Mutating a nanobody against a Phytoactinopolyspora halotolerans CAP domain

The starting design was a nanobody that sat against a CAP domain-containing protein from Phytoactinopolyspora halotolerans, using CDR2, CDR3 and one face of its framework. All structures here were computed, and effects on binding were inferred from those models rather than measured. Residues are numbered sequentially along each chain, not by an antibody convention.

Target sequence: MEDRVVELTNDERRAHGCEDLHVDDRLHQAAQSHSDDMAERNYMSHTSPEGEGPGDRAEAAGYPRWSGENIAMGYTTAEAVVEGWMKSEGHRANILNCESAAIGVGVAEGDDGIYWTQLFGYE

Starting nanobody: QVQLQESGGGLVQAGGSLRLSCAASGSTFSDYSMGWYRQAPGKQRELVAVIEGKDTFYADSVKGRFTISRDNAKNTVYLQMDSLRPEDTAVYYCNAMNMKGPSGSYWGQGTQVTVSS

In silico complex, binder last:
Amino acid sequence: MEDRVVELTNDERRAHGCEDLHVDDRLHQAAQSHSDDMAERNYMSHTSPEGEGPGDRAEAAGYPRWSGENIAMGYTTAEAVVEGWMKSEGHRANILNCESAAIGVGVAEGDDGIYWTQLFGYE
Amino acid sequence: QVQLQESGGGLVQAGGSLRLSCAASGSTFSDYSMGWYRQAPGKQRELVAVIEGKDTFYADSVKGRFTISRDNAKNTVYLQMDSLRPEDTAVYYCNAMNMKGPSGSYWGQGTQVTVSS
């Protein structure tokens, strides 16, 4: 699922004139960690109950300059979640930010459905 | 810089209602993920509600009783709290999270809500 999200994200980016994102293992680790936490503790937010955001997670994974984050819950396929993000103005803007160079994706199954995290970086 | 100011807290009887407001200054928040968190004495802070664009999320403990909303023209986020219970007693904090990096999140100083039995 994660690799398919990256592929579909890059398809949308190429259609709009951006370069492909490369996968960064640190962004993947940060994104997976967040999806795991949301699924385990049953919440949906960029900010954890402790107050940690995407920048804190990226830094903990050793990644210096995150550029955006998209999250979702309940989609069952990579095609569905990317389509859903592209229909939302703010989520779409993160995907189509041509200044982003790297991506990491995390997917976790929780009691209420699948949690998705898409984390972008400038490097 | 971005500043958040909560208001609307106070003392209310169980079954009552309050409306919290969070006014932002220093930037527009139409593109931010906005949230309400609460912390009761001796407990960890917990998520109450989030609004991001048109999407909302509620903690199970408040679902059906609380409603989050935003007025982008006033740069303000609201939490309508109905059917209040003593368990809702806490300091309520507003959070703003820019979905675009590298900015972090911003927190208000909190407003006390006390629900008497």
């Amino acid at each position: 699922m994660e690799d398919r999200v990256v592929e579909l994200t890059n398809d949308e980016r190429r259609a709009h004139g951006c370069e492909d994102l490369h996968v960064d293992d640190r962004l993947h680790q940060a994104a997976q960690s967040h999806s795991d936490d949301m699924a385990e503790r049953n919440y949906m937010s960029h900010t954890s109950p402790e107050g940690e955001g995407p920048g804190d997670r990226a830094e903990a994974a050793g990644y210096p300059r995150w550029s955006g984050e998209n999250i979702a819950m309940g989609y069952t396929t990579a095609e569905a979640v990317v389509e859903g993000w592209m229909k939302s103005e703010g989520h779409r803007a993160n995907i189509l930010n041509c200044e982003s160079a790297a991506i990491g994706v995390g997917v976790a199954e929780g009691d209420d459905g699948i949690y998705w995290t898409q984390l972008f970086g400038y490097e | 810089q971005v500043q958040l100011q909560e208001s609307g807290g106070g003392l209310v009887q169980a079954g009552g209602s309050l409306r919290l407001s969070c006014a932002a200054s220093g930037s527009t928040f139409s593109d931010y993920s906005m949230g309400w968190y609460r912390q009761a004495p001796g407990k960890q802070r917990e998520l109450v509600a989030v609004i991001e664009g048109k999407d909302t999320f509620y903690a199970d403990s408040v679902k059906g009783r609380f409603t989050i909303s935003r007025d982008n023209a006033k740069n303000t986020v609201y939490l309508q709290m109905d059917s209040l219970r003593p368990e809702d007693t806490a300091v309520y904090y507003c959070n703003a999270m820019n979905m675009k990096g590298p900015s972090g999140s911003y927190w208000g100083q909190g407003t006390q809500v006390t629900v008497s039995s």

Much of the interface lay along the target loop from N42 to G51. From the framework, the binder's Y37 hydrogen-bonded to target S45 and the T47 backbone and packed on T47 and P49. Binder L47 rested on target Y43, binder D60 hydrogen-bonded to target N42, and binder W107 lay against target T47 and G51. CDR2 met the same loop and the target's helical H91, while CDR3 reached across target P54 and W66 to the strand carrying S67 and E69. Each candidate was made from the baseline, the best design up to that point, and compared with it.

1. The first mutation was N95Y, in CDR3, where the asparagine both hydrogen-bonded to and packed on target T47. Predicted binding was much weaker, and the candidate had no reliable docked position. Binder Y37 and W107 already crowded around that threonine, so there was probably room for a small amide but not for a phenol ring.

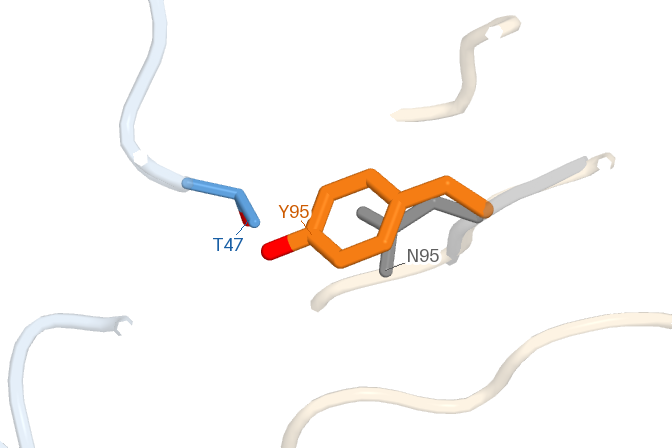
N95Y overlaid on the baseline pose beside target T47, with the old side chain in gray, the new one in orange and target residues in blue. Here and below, any dashes link polar atoms that lie close in one sampled model; the text follows the consensus of the predictions, so the two can differ.

2. M99H replaced a CDR3 methionine that packed on target H46 and made a main-chain hydrogen bond with target E69. Predicted binding was essentially unchanged, and the baseline stood. The histidine kept those contacts, added packing on target G90, and formed further hydrogen bonds to target N94 and the E69 backbone. The gain may have been offset by the cost of taking a polar ring out of water.

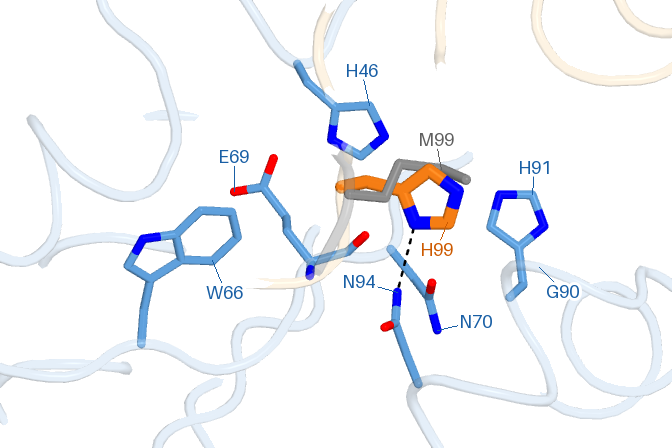
M99H among target H46, W66, E69, N70, G90, H91 and N94.

3. K100S shortened the next CDR3 residue, a lysine that only brushed target W66, S67, G68, A93 and N94. This made no appreciable difference to predicted binding and was not kept. The serine hydrogen-bonded to target N94, but such a bond, if exposed, may do little more than replace one to water.

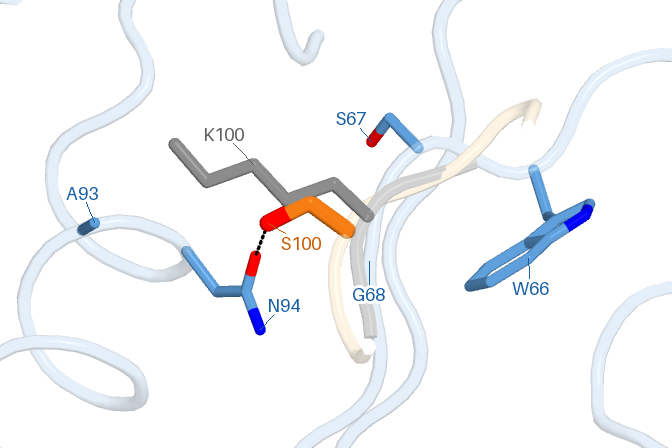
K100S with target W66, S67, G68, A93 and N94.

4. S103R put arginine in place of a CDR3 serine that grazed target W66. The mutation was predicted to impair binding severely, leaving the complex without a dependable arrangement. The serine's faint contact does not explain this, though a long, charged side chain might have disturbed the shape of the loop.

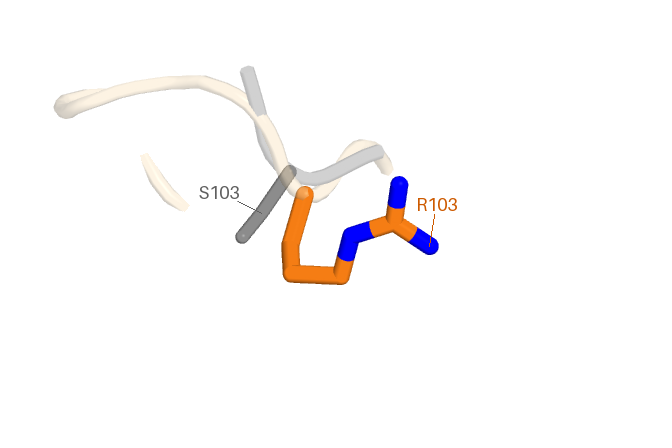
S103R, with no target residue near enough to be drawn.

5. G101R changed a CDR3 glycine whose backbone hydrogen-bonded to target Y122 and to the main chain of target S67. Predicted binding fell sharply. Those bonds disappeared, the arginine merely skimmed target W66, and binder W107 lost its packing on target T47. Glycine can adopt backbone angles that other residues resist, and this arrangement of CDR3 may have relied on them.

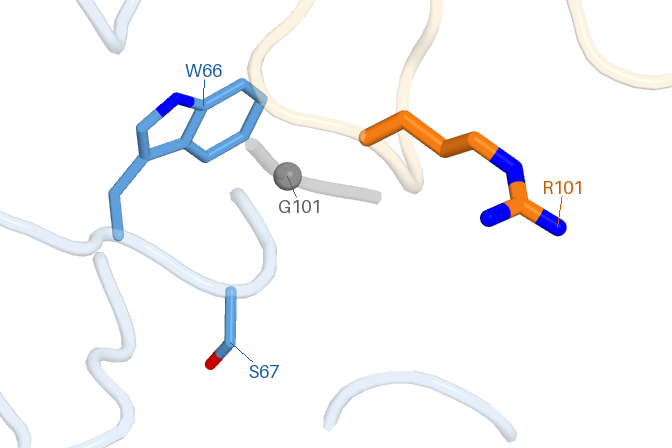
G101R next to target W66 and S67.

6. E52K reversed the charge of the CDR2 glutamate that hydrogen-bonded to target H46 and H91. The candidate was predicted to bind far more weakly and could not be placed with confidence. A carboxylate can accept hydrogen bonds from histidines and favors any positive charge they carry. Lysine can only donate, so it probably mismatched this pair.

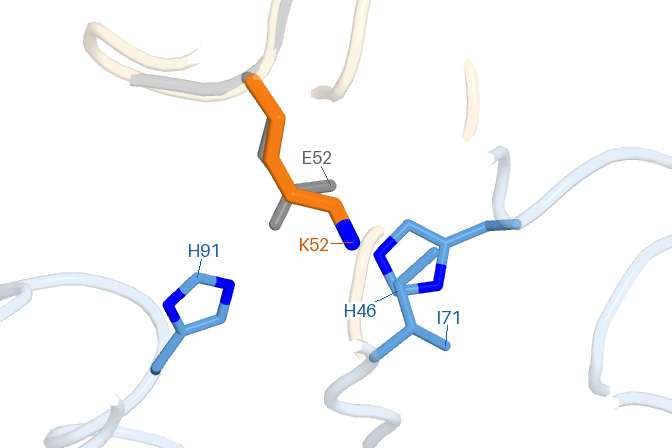
E52K overlaid on the baseline pose, with target H46, I71 and H91.

7. G101E returned to the glycine whose backbone bonded to target S67 and Y122, this time with an acidic side chain. Predicted binding was again much weaker, and no trustworthy pose emerged. Since both charges fared badly on this baseline, the loss of glycine's compactness or flexibility was a likelier cause than the sign of the charge.

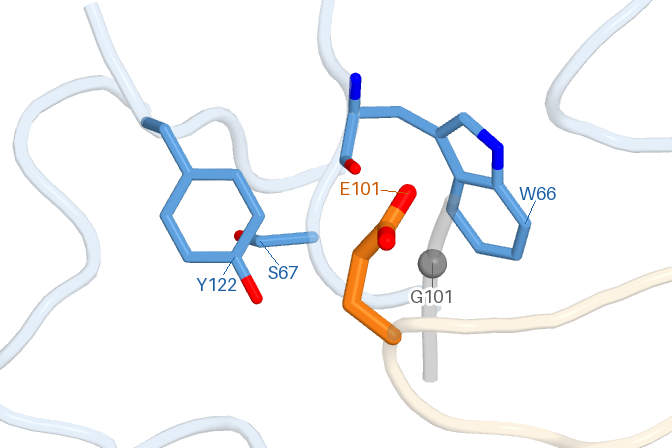
G101E near target W66, S67 and Y122.

8. M99Y placed a tyrosine where the methionine had packed on target H46 and paired its backbone with target E69. Predicted binding was much stronger, and this candidate became the baseline. The tyrosine retained those contacts, also packed on target G90 and H91, and hydrogen-bonded through its backbone to target N94. Elsewhere, binder R45 in the framework gained a hydrogen bond to the target P49 backbone, while binder G101 let go of the target S67 main chain. The flat ring probably fitted the surface formed by the histidines and glycine better than methionine or the smaller histidine had.

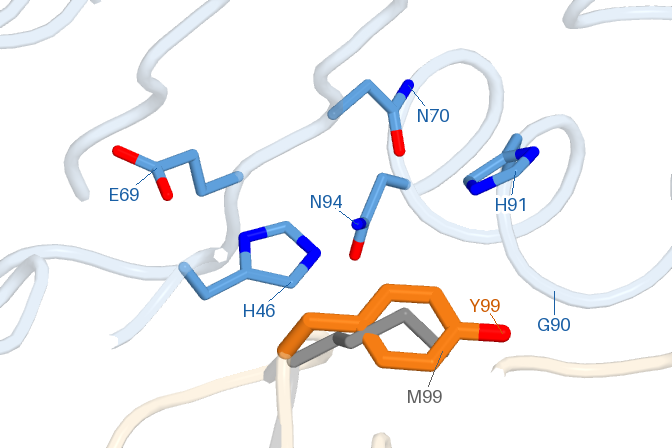
M99Y with target H46, E69, N70, G90, H91 and N94.

9. Y99K exchanged that tyrosine, with its packing on target H46, G90 and H91, for lysine. The change was predicted to impair binding greatly. Yet the lysine touched the same residues and kept the backbone bonds to target E69 and N94, and binder G101 even regained its bond to target S67. The contacts alone do not account for the loss, but a flexible, positively charged chain was plausibly a poor substitute for a ring beside histidines.

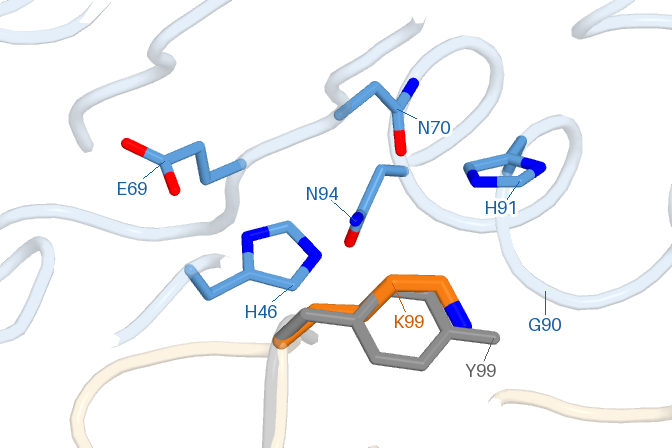
Y99K with target H46, E69, N70, G90, H91 and N94.

10. S33D introduced an acid in CDR1, at a serine in marginal contact with target H46. Predicted binding dropped steeply, and the model no longer settled on a credible complex. Binder E52 already engaged that histidine, so another carboxylate nearby may have been repelled or buried without a partner.

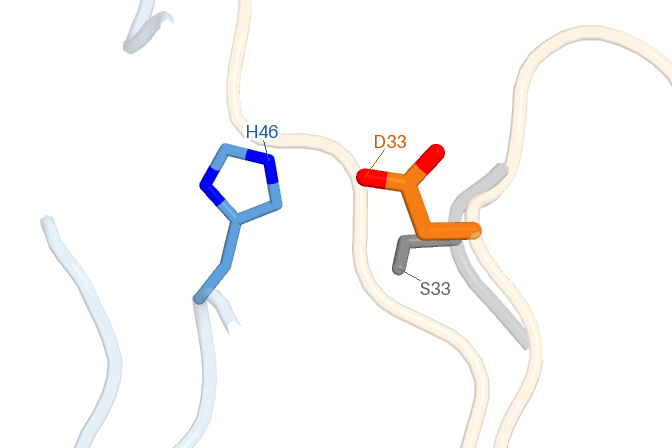
S33D overlaid on the baseline pose beside target H46.

11. S105D made the same substitution in CDR3, where the serine lightly touched target T47 and G51. Here too predicted binding was far weaker, with the docking left uncertain. Neither target residue offered a positive charge, and target E50 was next to G51 in the same loop, so the surroundings may have been unfavorable for an acid.

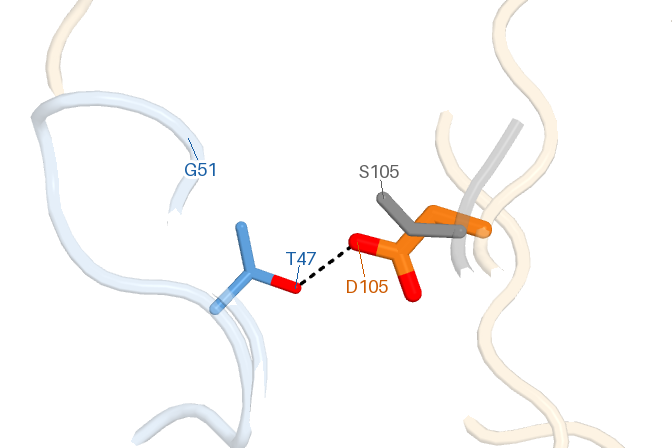
S105D with target T47 and G51.

12. Y99W enlarged the ring that packed on target H46, G90 and H91. This was predicted to impair binding substantially. Tryptophan kept that packing and the main-chain bond to target E69, but lost the backbone bond to target N94. Binder P102 also lost a backbone hydrogen bond to target W66, while G101 recovered its bond to target S67. The bulkier indole seems to have displaced the loop, suggesting that ring size mattered as well as aromatic character.

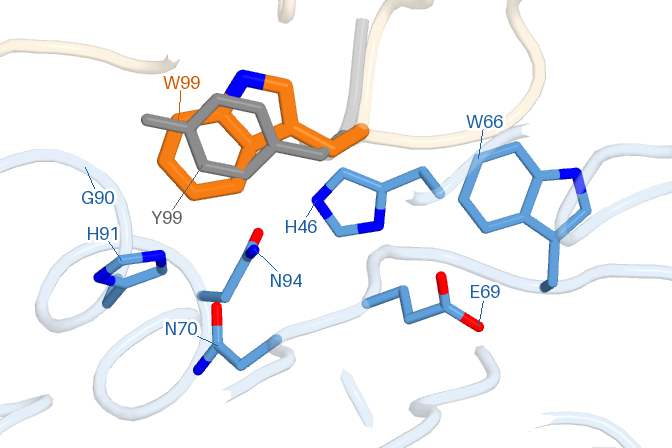
Y99W among target H46, W66, E69, N70, G90, H91 and N94.

13. G101R was now made on the baseline carrying Y99, in which the glycine had only glancing contact with target W66, S67 and G68. Predicted binding was stronger, and the arginine was carried forward with the tyrosine. It hardly touched target W66 and S67 itself, but neighboring binder P102 traded its backbone bond to W66 for packing on target W66 and Y122. The benefit was therefore probably indirect, with proline settling against aromatic rings. Unlike in candidate 5, the glycine had no bond to S67 left to lose, which may explain the opposite outcome of the same mutation.

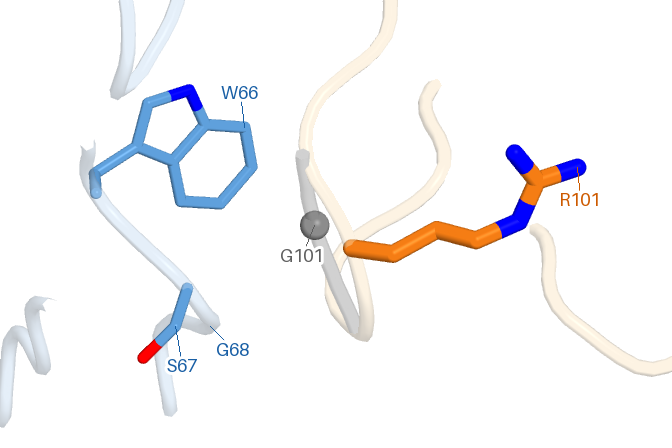
G101R with target W66, S67 and G68.

14. K100Y replaced the CDR3 lysine, which by then packed on target G90. Much weaker binding was predicted. The tyrosine still packed on G90, but binder P102 came away from target Y122. Serine had been tolerated here on the starting design, so the trouble may have been a bulky ring shifting the loop more than the loss of charge.

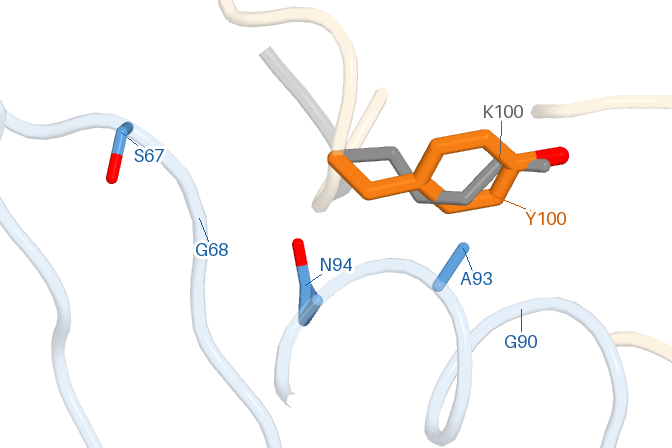
K100Y with target S67, G68, G90, A93 and N94.

15. F57K put lysine in place of the CDR2 phenylalanine that packed on target Y43 and M44. Predicted binding suffered heavily, and no convincing pose was found. The phenyl ring had covered a largely hydrophobic patch, where a charged amine was presumably costly to bury.

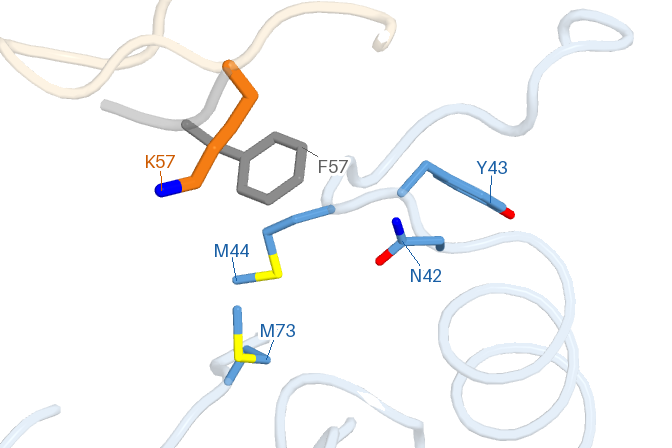
F57K with target N42, Y43, M44 and M73.

16. V50I added a methyl group to a CDR2 valine that just reached target M44 and S45. Even this small mutation was predicted to impair binding severely, and the nanobody's placement became unreliable. The sparse contacts give no clear explanation, although the space against the target loop may have been too tight for isoleucine.

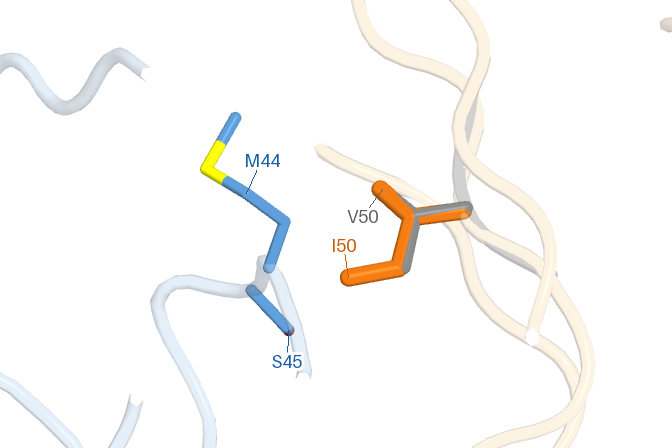
V50I overlaid on the baseline pose, with target M44 and S45.

The best design overall was candidate 13, carrying M99Y and G101R. Its interface was modelled with confidence, and its predicted binding was much stronger than that of the starting nanobody.

Final nanobody: QVQLQESGGGLVQAGGSLRLSCAASGSTFSDYSMGWYRQAPGKQRELVAVIEGKDTFYADSVKGRFTISRDNAKNTVYLQMDSLRPEDTAVYYCNAMNYKRPSGSYWGQGTQVTVSS

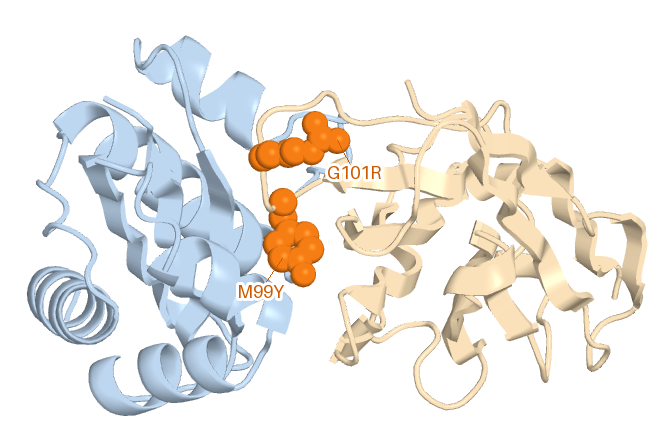
The whole final complex, with the target in pale blue, the binder in pale orange and the side chains at 99 and 101 as orange spheres.

For this target, the predictions favor a binder that fits closely along the N42 to G51 loop. That means an aromatic residue at binder 57 over target Y43 and M44, an acid at 52 for target H46 and H91, and a small polar amide at 95 on target T47. Binder Y37, R45, L47, D60, M97 and W107 also carried the interface, although they were never varied and D60 lay near the like charge of target D112. At 99 the models prefer tyrosine, spanning target H46, G90 and H91 with its backbone bonded to E69 and N94. With that tyrosine present, they favor arginine at 101 and P102 packed on target W66 and Y122. They disfavor lysine at binder 52, 57 or 99, acids at 33 or 105, arginine at 103, extra bulk at 50, 95 or 100, tryptophan at 99, and a charged residue at 101 while 99 is still methionine.